A tyrosine in an aromatic-rich loop is the landmark of this site on the albumin domain from Pongo abelii, the target of a 63-residue minibinder. Every structure and outcome below was computed, not measured.

Target sequence: RGVFRRDAHKSEVAHRFKDLGEEKFKALVLIAFAQYLQQCPFEDHVKLVNEVTEFAKTCVADESAENCDKSLHTLFGDKLCTVATLRETYGEMADCCAKQEPERNECFLQHKDDNPNLPRLVRPEVDVMCTAFHDNEETFLKKYLYEIARRHPYFYAPELLFFAVRYKAAFTECCQAADKAACLLPKLDELR

Starting binder: MESILEQVIRLLKELVKEGKISEEFAKKFESYASFPTTEREVENASDEELKAKIMAFEEYMKQ

### Round 1: E41N

The binder's loop residue Glu41 touched target Phe155 and hydrogen-bonded to the backbone of that tyrosine, Tyr156, near the like-charged Glu159. The E41N variant was predicted to bind about as tightly as the start and was set aside. Asn41 kept both contacts and added target Tyr154, so relieving the repulsion apparently mattered little alone.

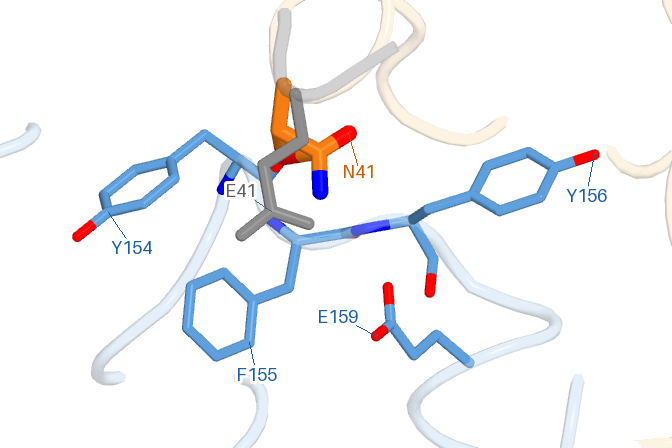
E41N, with the old side chain gray, the new one orange, and target Tyr154, Phe155, Tyr156 and Glu159 blue. These views use one predicted model apiece and draw its polar contacts as dashes; the discussion ignores those that don't recur across predictions.

### Round 2: T38D

Thr38, in the same binder loop, lay against target Pro153, Tyr154 and Phe155. T38D strengthened predicted binding and was kept. Asp38 traded Phe155 for target Leu109 and formed a salt bridge with Lys112; either fit or charge may have helped.

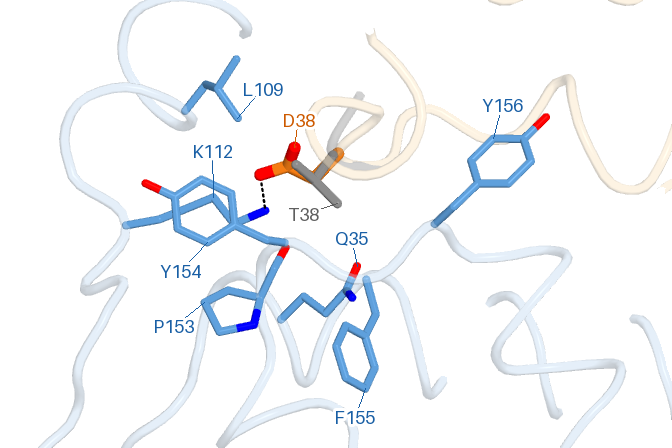
T38D near target Leu109, Lys112, Pro153 and Tyr154.

### Round 3: E39G and E41N

Binder Glu39 only grazed target Tyr156, while Glu41 contacted Phe155 and Tyr156. Here the pair raised computed binding, and both substitutions were carried forward. Gly39 made little contact, but Asn41 added hydrogen bonds to target Glu159 and the Tyr154 backbone, which binder Arg40 now bonded too. Glycine may have let the loop settle, though it was never tested alone.

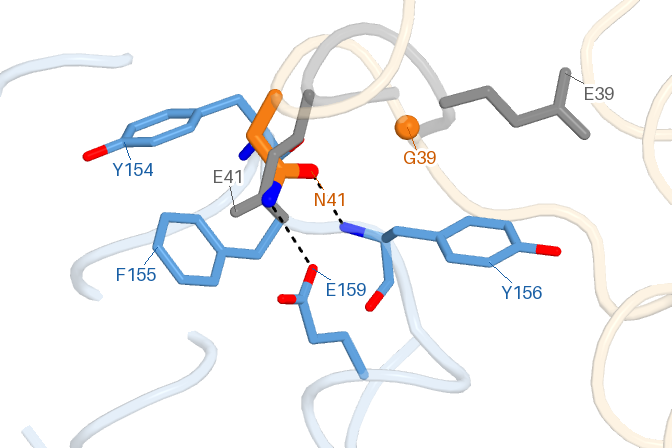
E39G and E41N beside target Tyr154, Phe155, Tyr156 and Glu159.

### Round 4: F35E

The binder's loop residue Phe35 sat among target Leu20, Phe25, Leu28 and Val29. Variant F35E was modelled as a severely compromised binder and was dropped. No reliable pose emerged, plausibly because a carboxylate is costly to bury in such a greasy pocket.

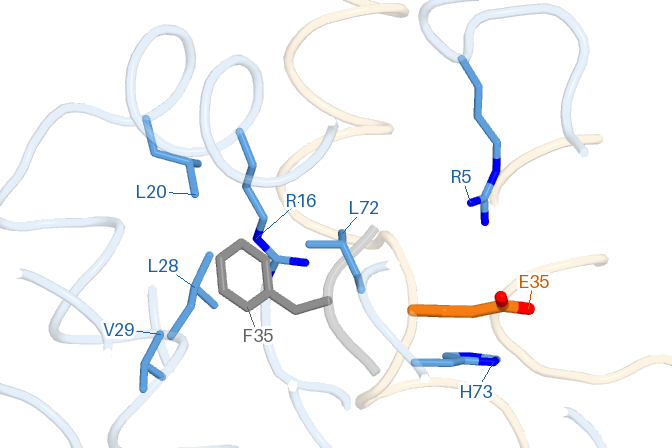
F35E with target Leu20, Leu28, Val29 and Leu72.

### Round 5: D38W

Binder Asp38 touched target Leu109 and Tyr154 and paired with Lys112. With D38W, the modelled complex seemed far more loosely bound, so aspartate stayed. Trp38 left all three for target Tyr156, suggesting that the indole was too large for the original niche.

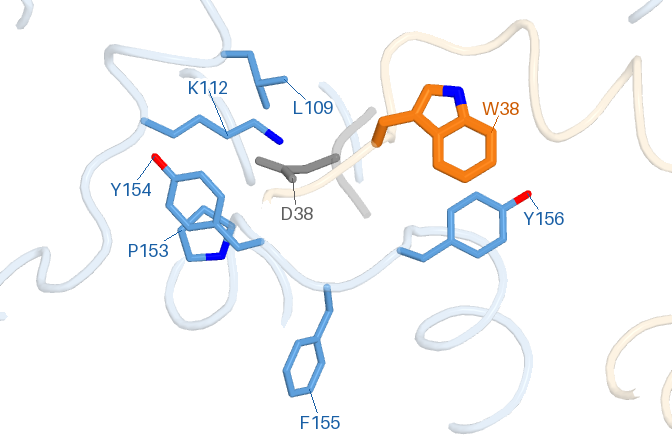
D38W with target Leu109, Lys112, Tyr154 and Tyr156.

### Round 6: D38P

This substitution again replaced binder Asp38, the partner of target Lys112. The D38P variant was predicted to bind about as strongly as the best design so far and was not adopted. Pro38 nestled among target Gln35, Tyr36, Leu109, Lys112, Pro153 and Tyr154, so compact packing can apparently stand in for the salt bridge.

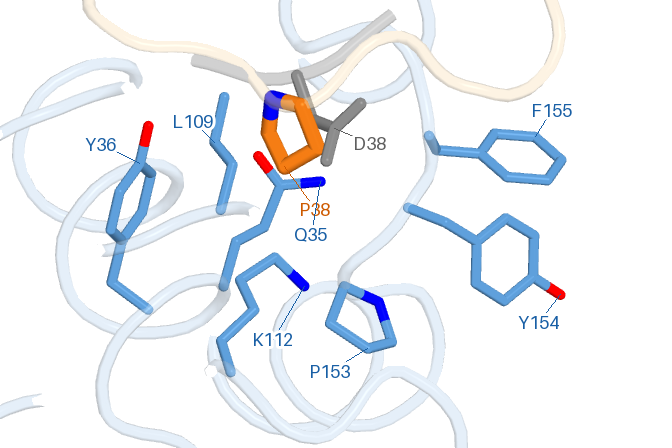
D38P among target Gln35, Tyr36, Leu109 and Lys112.

### Round 7: S34K and T37L

Ser34, on binder helix 2, hydrogen-bonded to target Arg16, while the loop's Thr37 brushed target Gln35 and Ala157. The double variant was predicted to bind much less tightly and was discarded. Leu37 met target Ala32 and Ala157, and Lys34 put a positive charge beside Arg16. Repulsion is a plausible cause, but the two effects cannot be separated.

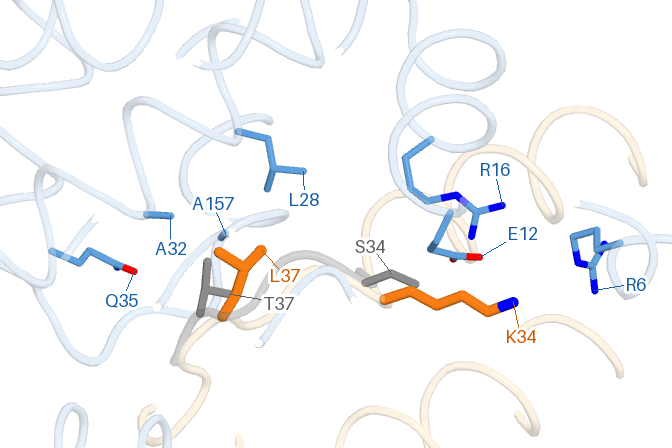
S34K and T37L with target Arg16, Ala32, Gln35 and Ala157.

### Round 8: R40E

Arg40, in the binder loop, formed a salt bridge with target Asp114 and held Tyr154 through packing and a backbone hydrogen bond. R40E greatly weakened computed binding and was rejected. Glu40 found no lasting partner, and binder Asp38 lost its salt bridge too. Repulsion from Asp114 probably unsettled the loop.

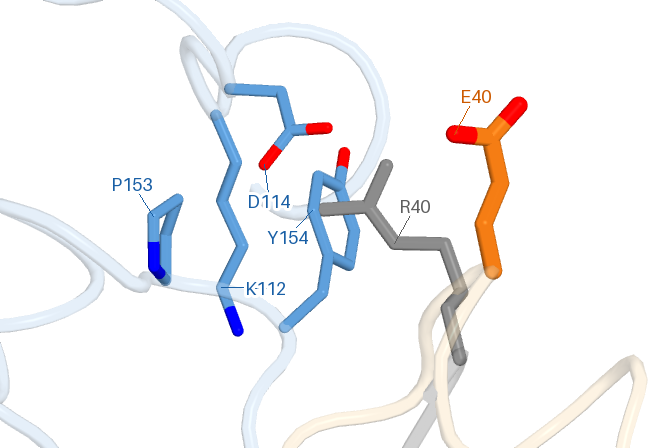
R40E with target Lys112, Asp114 and Tyr154.

### Round 9: V42I

The binder's loop residue Val42 rested on target Tyr156. Here V42I raised predicted binding and was kept. Ile42 had the same partner, while binder Pro36 gained target Tyr36. The extra carbon may have filled the space against the Tyr156 ring more snugly.

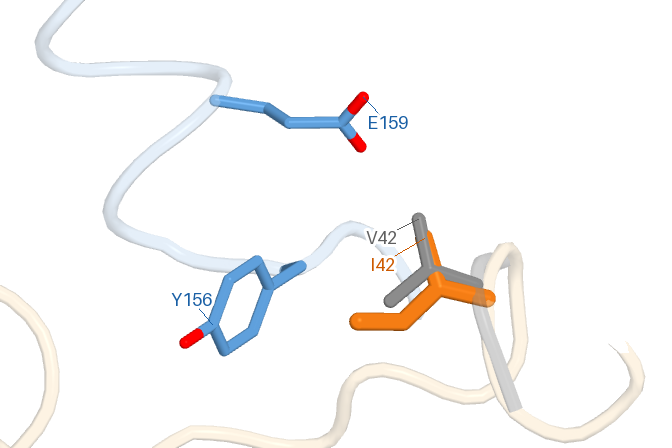
V42I beside target Tyr156 and Glu159.

### Round 10: N41V

Binder Asn41 touched target Phe155 and hydrogen-bonded to Glu159 and the backbones of Tyr154 and Tyr156. Variant N41V behaved as a much poorer binder in the model, so asparagine stayed. Val41 still contacted Tyr154 and Phe155 but lost the bonds to Tyr156 and Glu159, suggesting that this position needs a polar side chain.

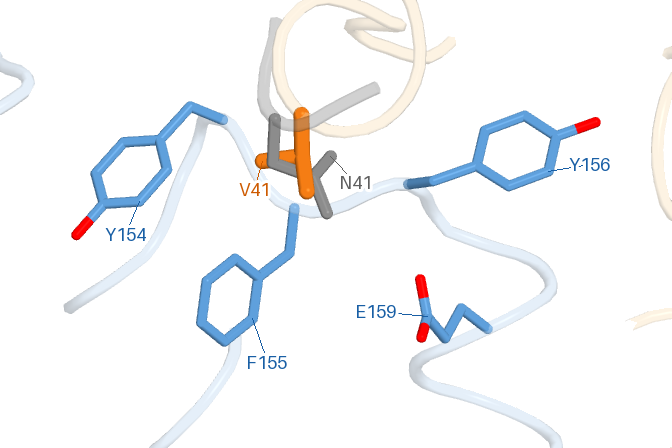
N41V with target Tyr154, Phe155, Tyr156 and Glu159.

### Round 11: V8E

Val8, on binder helix 1, scarcely reached target Tyr156. With V8E, the computed complex seemed more loosely bound, and valine was retained. Glu8 hydrogen-bonded to Tyr156, but binder Ile4 lost that residue and binder Tyr32 lost target Leu28 and Pro158. The new bond probably did not repay the lost packing.

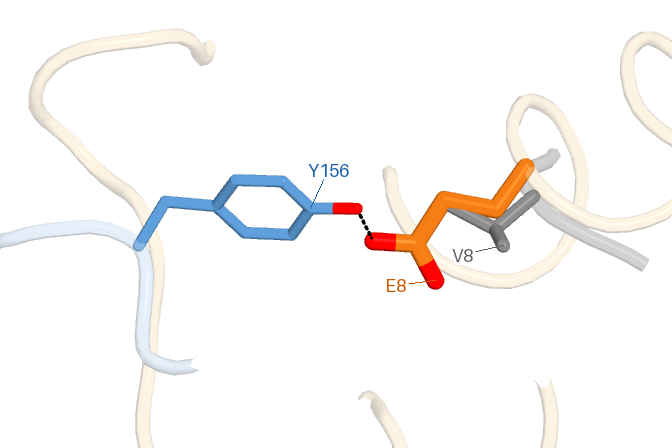
V8E beside target Tyr156.

### Round 12: F29Y

Phe29, on binder helix 2, leaned on target Pro158. The F29Y variant was predicted to bind more strongly and became the best design so far. Tyr29 kept that contact without a new hydrogen bond to the target, leaving no clear local explanation. Elsewhere, binder Phe57 and Tyr60 gained target Leu161 and Val165 respectively, while some contacts with Glu159 disappeared.

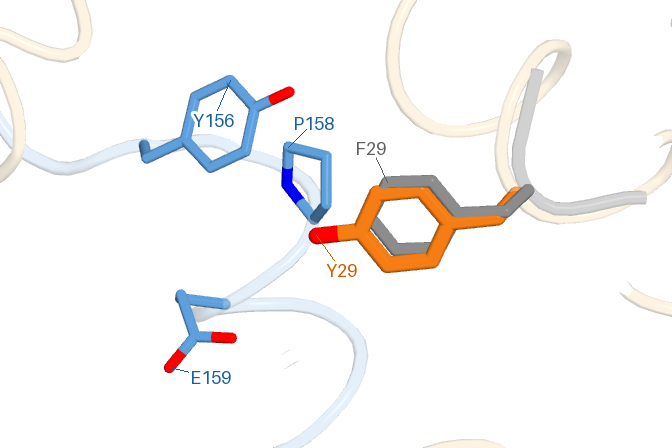
F29Y with target Tyr156, Pro158 and Glu159.

### Round 13: A33K and P36L

Ala33, on binder helix 2, skimmed target Tyr156 and Pro158, and the loop's Pro36 fitted against target Tyr36, His73 and Phe76. This variant was expected to bind far less tightly and was dropped. Lys33 reached Tyr156, but Leu36 kept only a glancing contact with His73. Crowding, loss of proline's rigid shape, or both could be responsible.

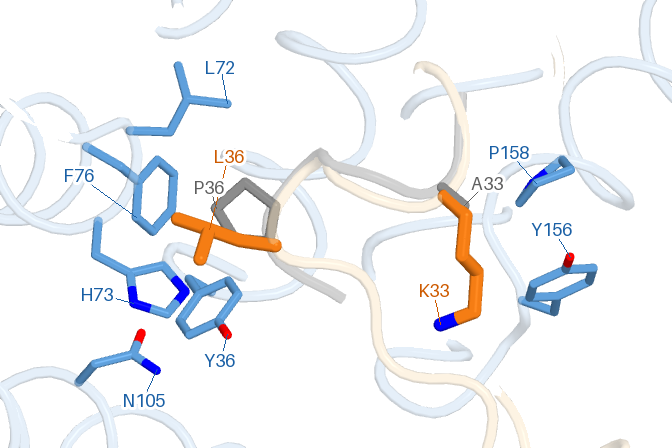
A33K and P36L with target Tyr36, His73, Phe76 and Tyr156.

### Round 14: S34A

Binder Ser34 both touched and hydrogen-bonded to target Arg16. S34A left predicted binding essentially unchanged and was not carried forward. Ala34 still lay against Arg16, so the hydrogen bond appeared dispensable.

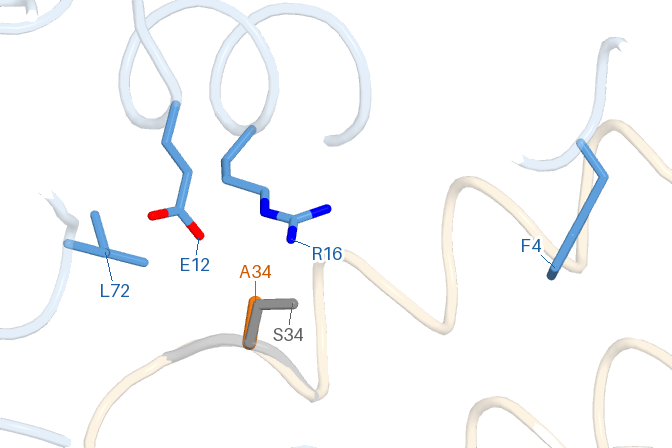
S34A near target Glu12 and Arg16.

### Round 15: I42D

Binder Ile42 sat against target Tyr156. Here I42D sharply lowered computed binding, so isoleucine stayed. Asp42 made no stable contact with the target, consistent with a position that needs a hydrophobic surface facing the ring.

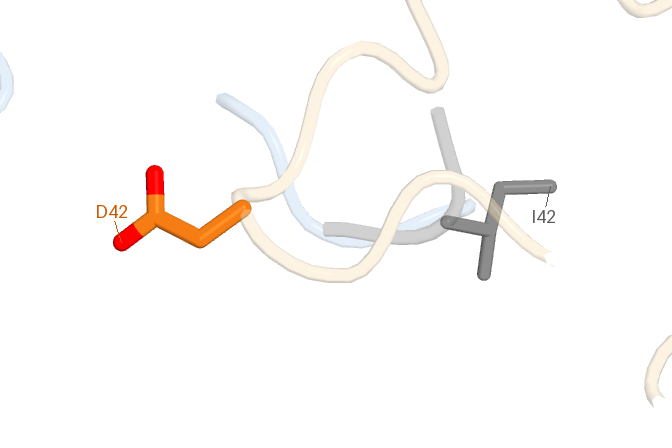
I42D, with the old binder laid onto the new pose and no target residue near enough to draw.

### Round 16: V8Y

Binder Val8 lay at the fringe of target Tyr156. Variant V8Y was modelled as a heavily compromised binder and was rejected. Tyr8 made fuller contact with Tyr156, but binder Tyr32 lost target Leu28, as it had with V8E. Larger residues here may shift how the helices sit.

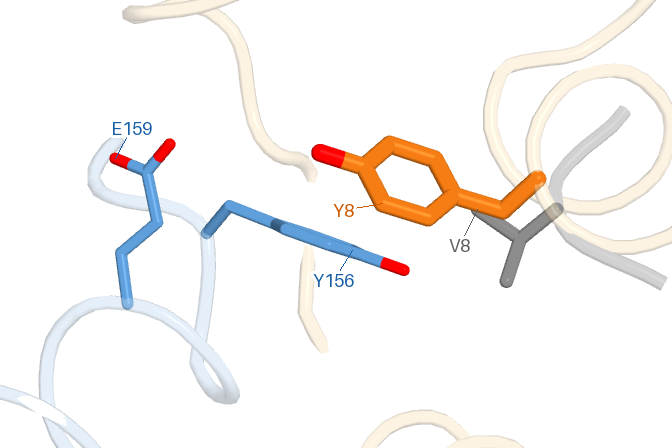
V8Y with target Tyr156 and Glu159.

### Round 17: A33L

Binder Ala33 made only light contact with target Tyr156 and Pro158. With A33L, the predicted complex seemed much more loosely bound, and alanine was retained. Leu33 pressed on both, while binder Ile4 lost Tyr156 and binder Tyr32 lost target Leu28 and Pro158. The leucine probably acted as a wedge.

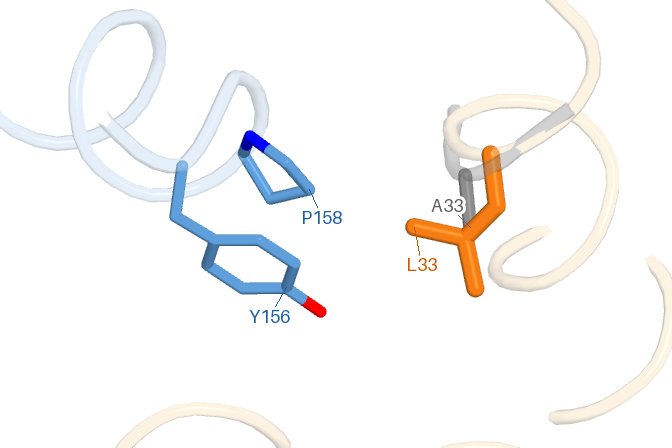
A33L beside target Tyr156 and Pro158.

### What this target wants

The best design overall came from round 12 and combined F29Y, T38D, E39G, E41N and V42I. It was predicted to bind far better than the start, with a confidently modelled interface.

Final binder: MESILEQVIRLLKELVKEGKISEEFAKKYESYASFPTDGRNIENASDEELKAKIMAFEEYMKQ

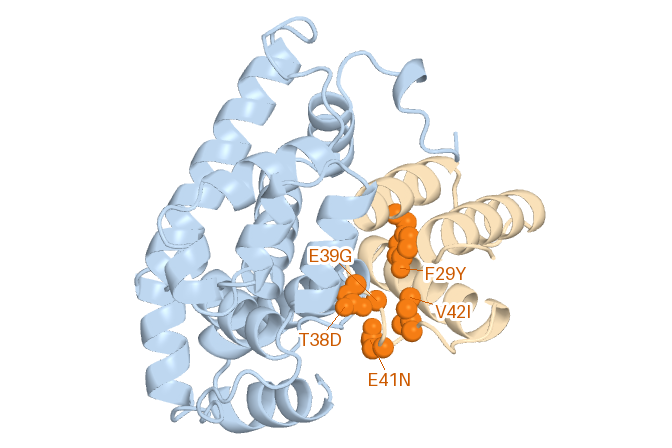
The final complex, with the target pale blue, the binder pale orange and side chains that differ from the start as orange spheres.

The predictions favor a binder loop that spans a hydrophobic pocket and the target's Tyr154 to Tyr156 stretch. On the binder, that means Phe35 in the pocket, probably Pro36 beside it, compact aspartate or proline at 38, and Arg40 facing target Asp114. Gly39 together with hydrogen-bonding Asn41 suits the target's exposed backbone, and hydrophobic Ile42 suits its Tyr156 ring. On the binder's helices, the predictions favor tyrosine at 29, valine at 8, alanine at 33, and serine or alanine at 34.

They disfavor acids at binder positions 35, 40 and 42, valine at 41, and bulk at 8, 33 or 38. A new contact with target Tyr156 was a poor trade whenever it displaced existing packing.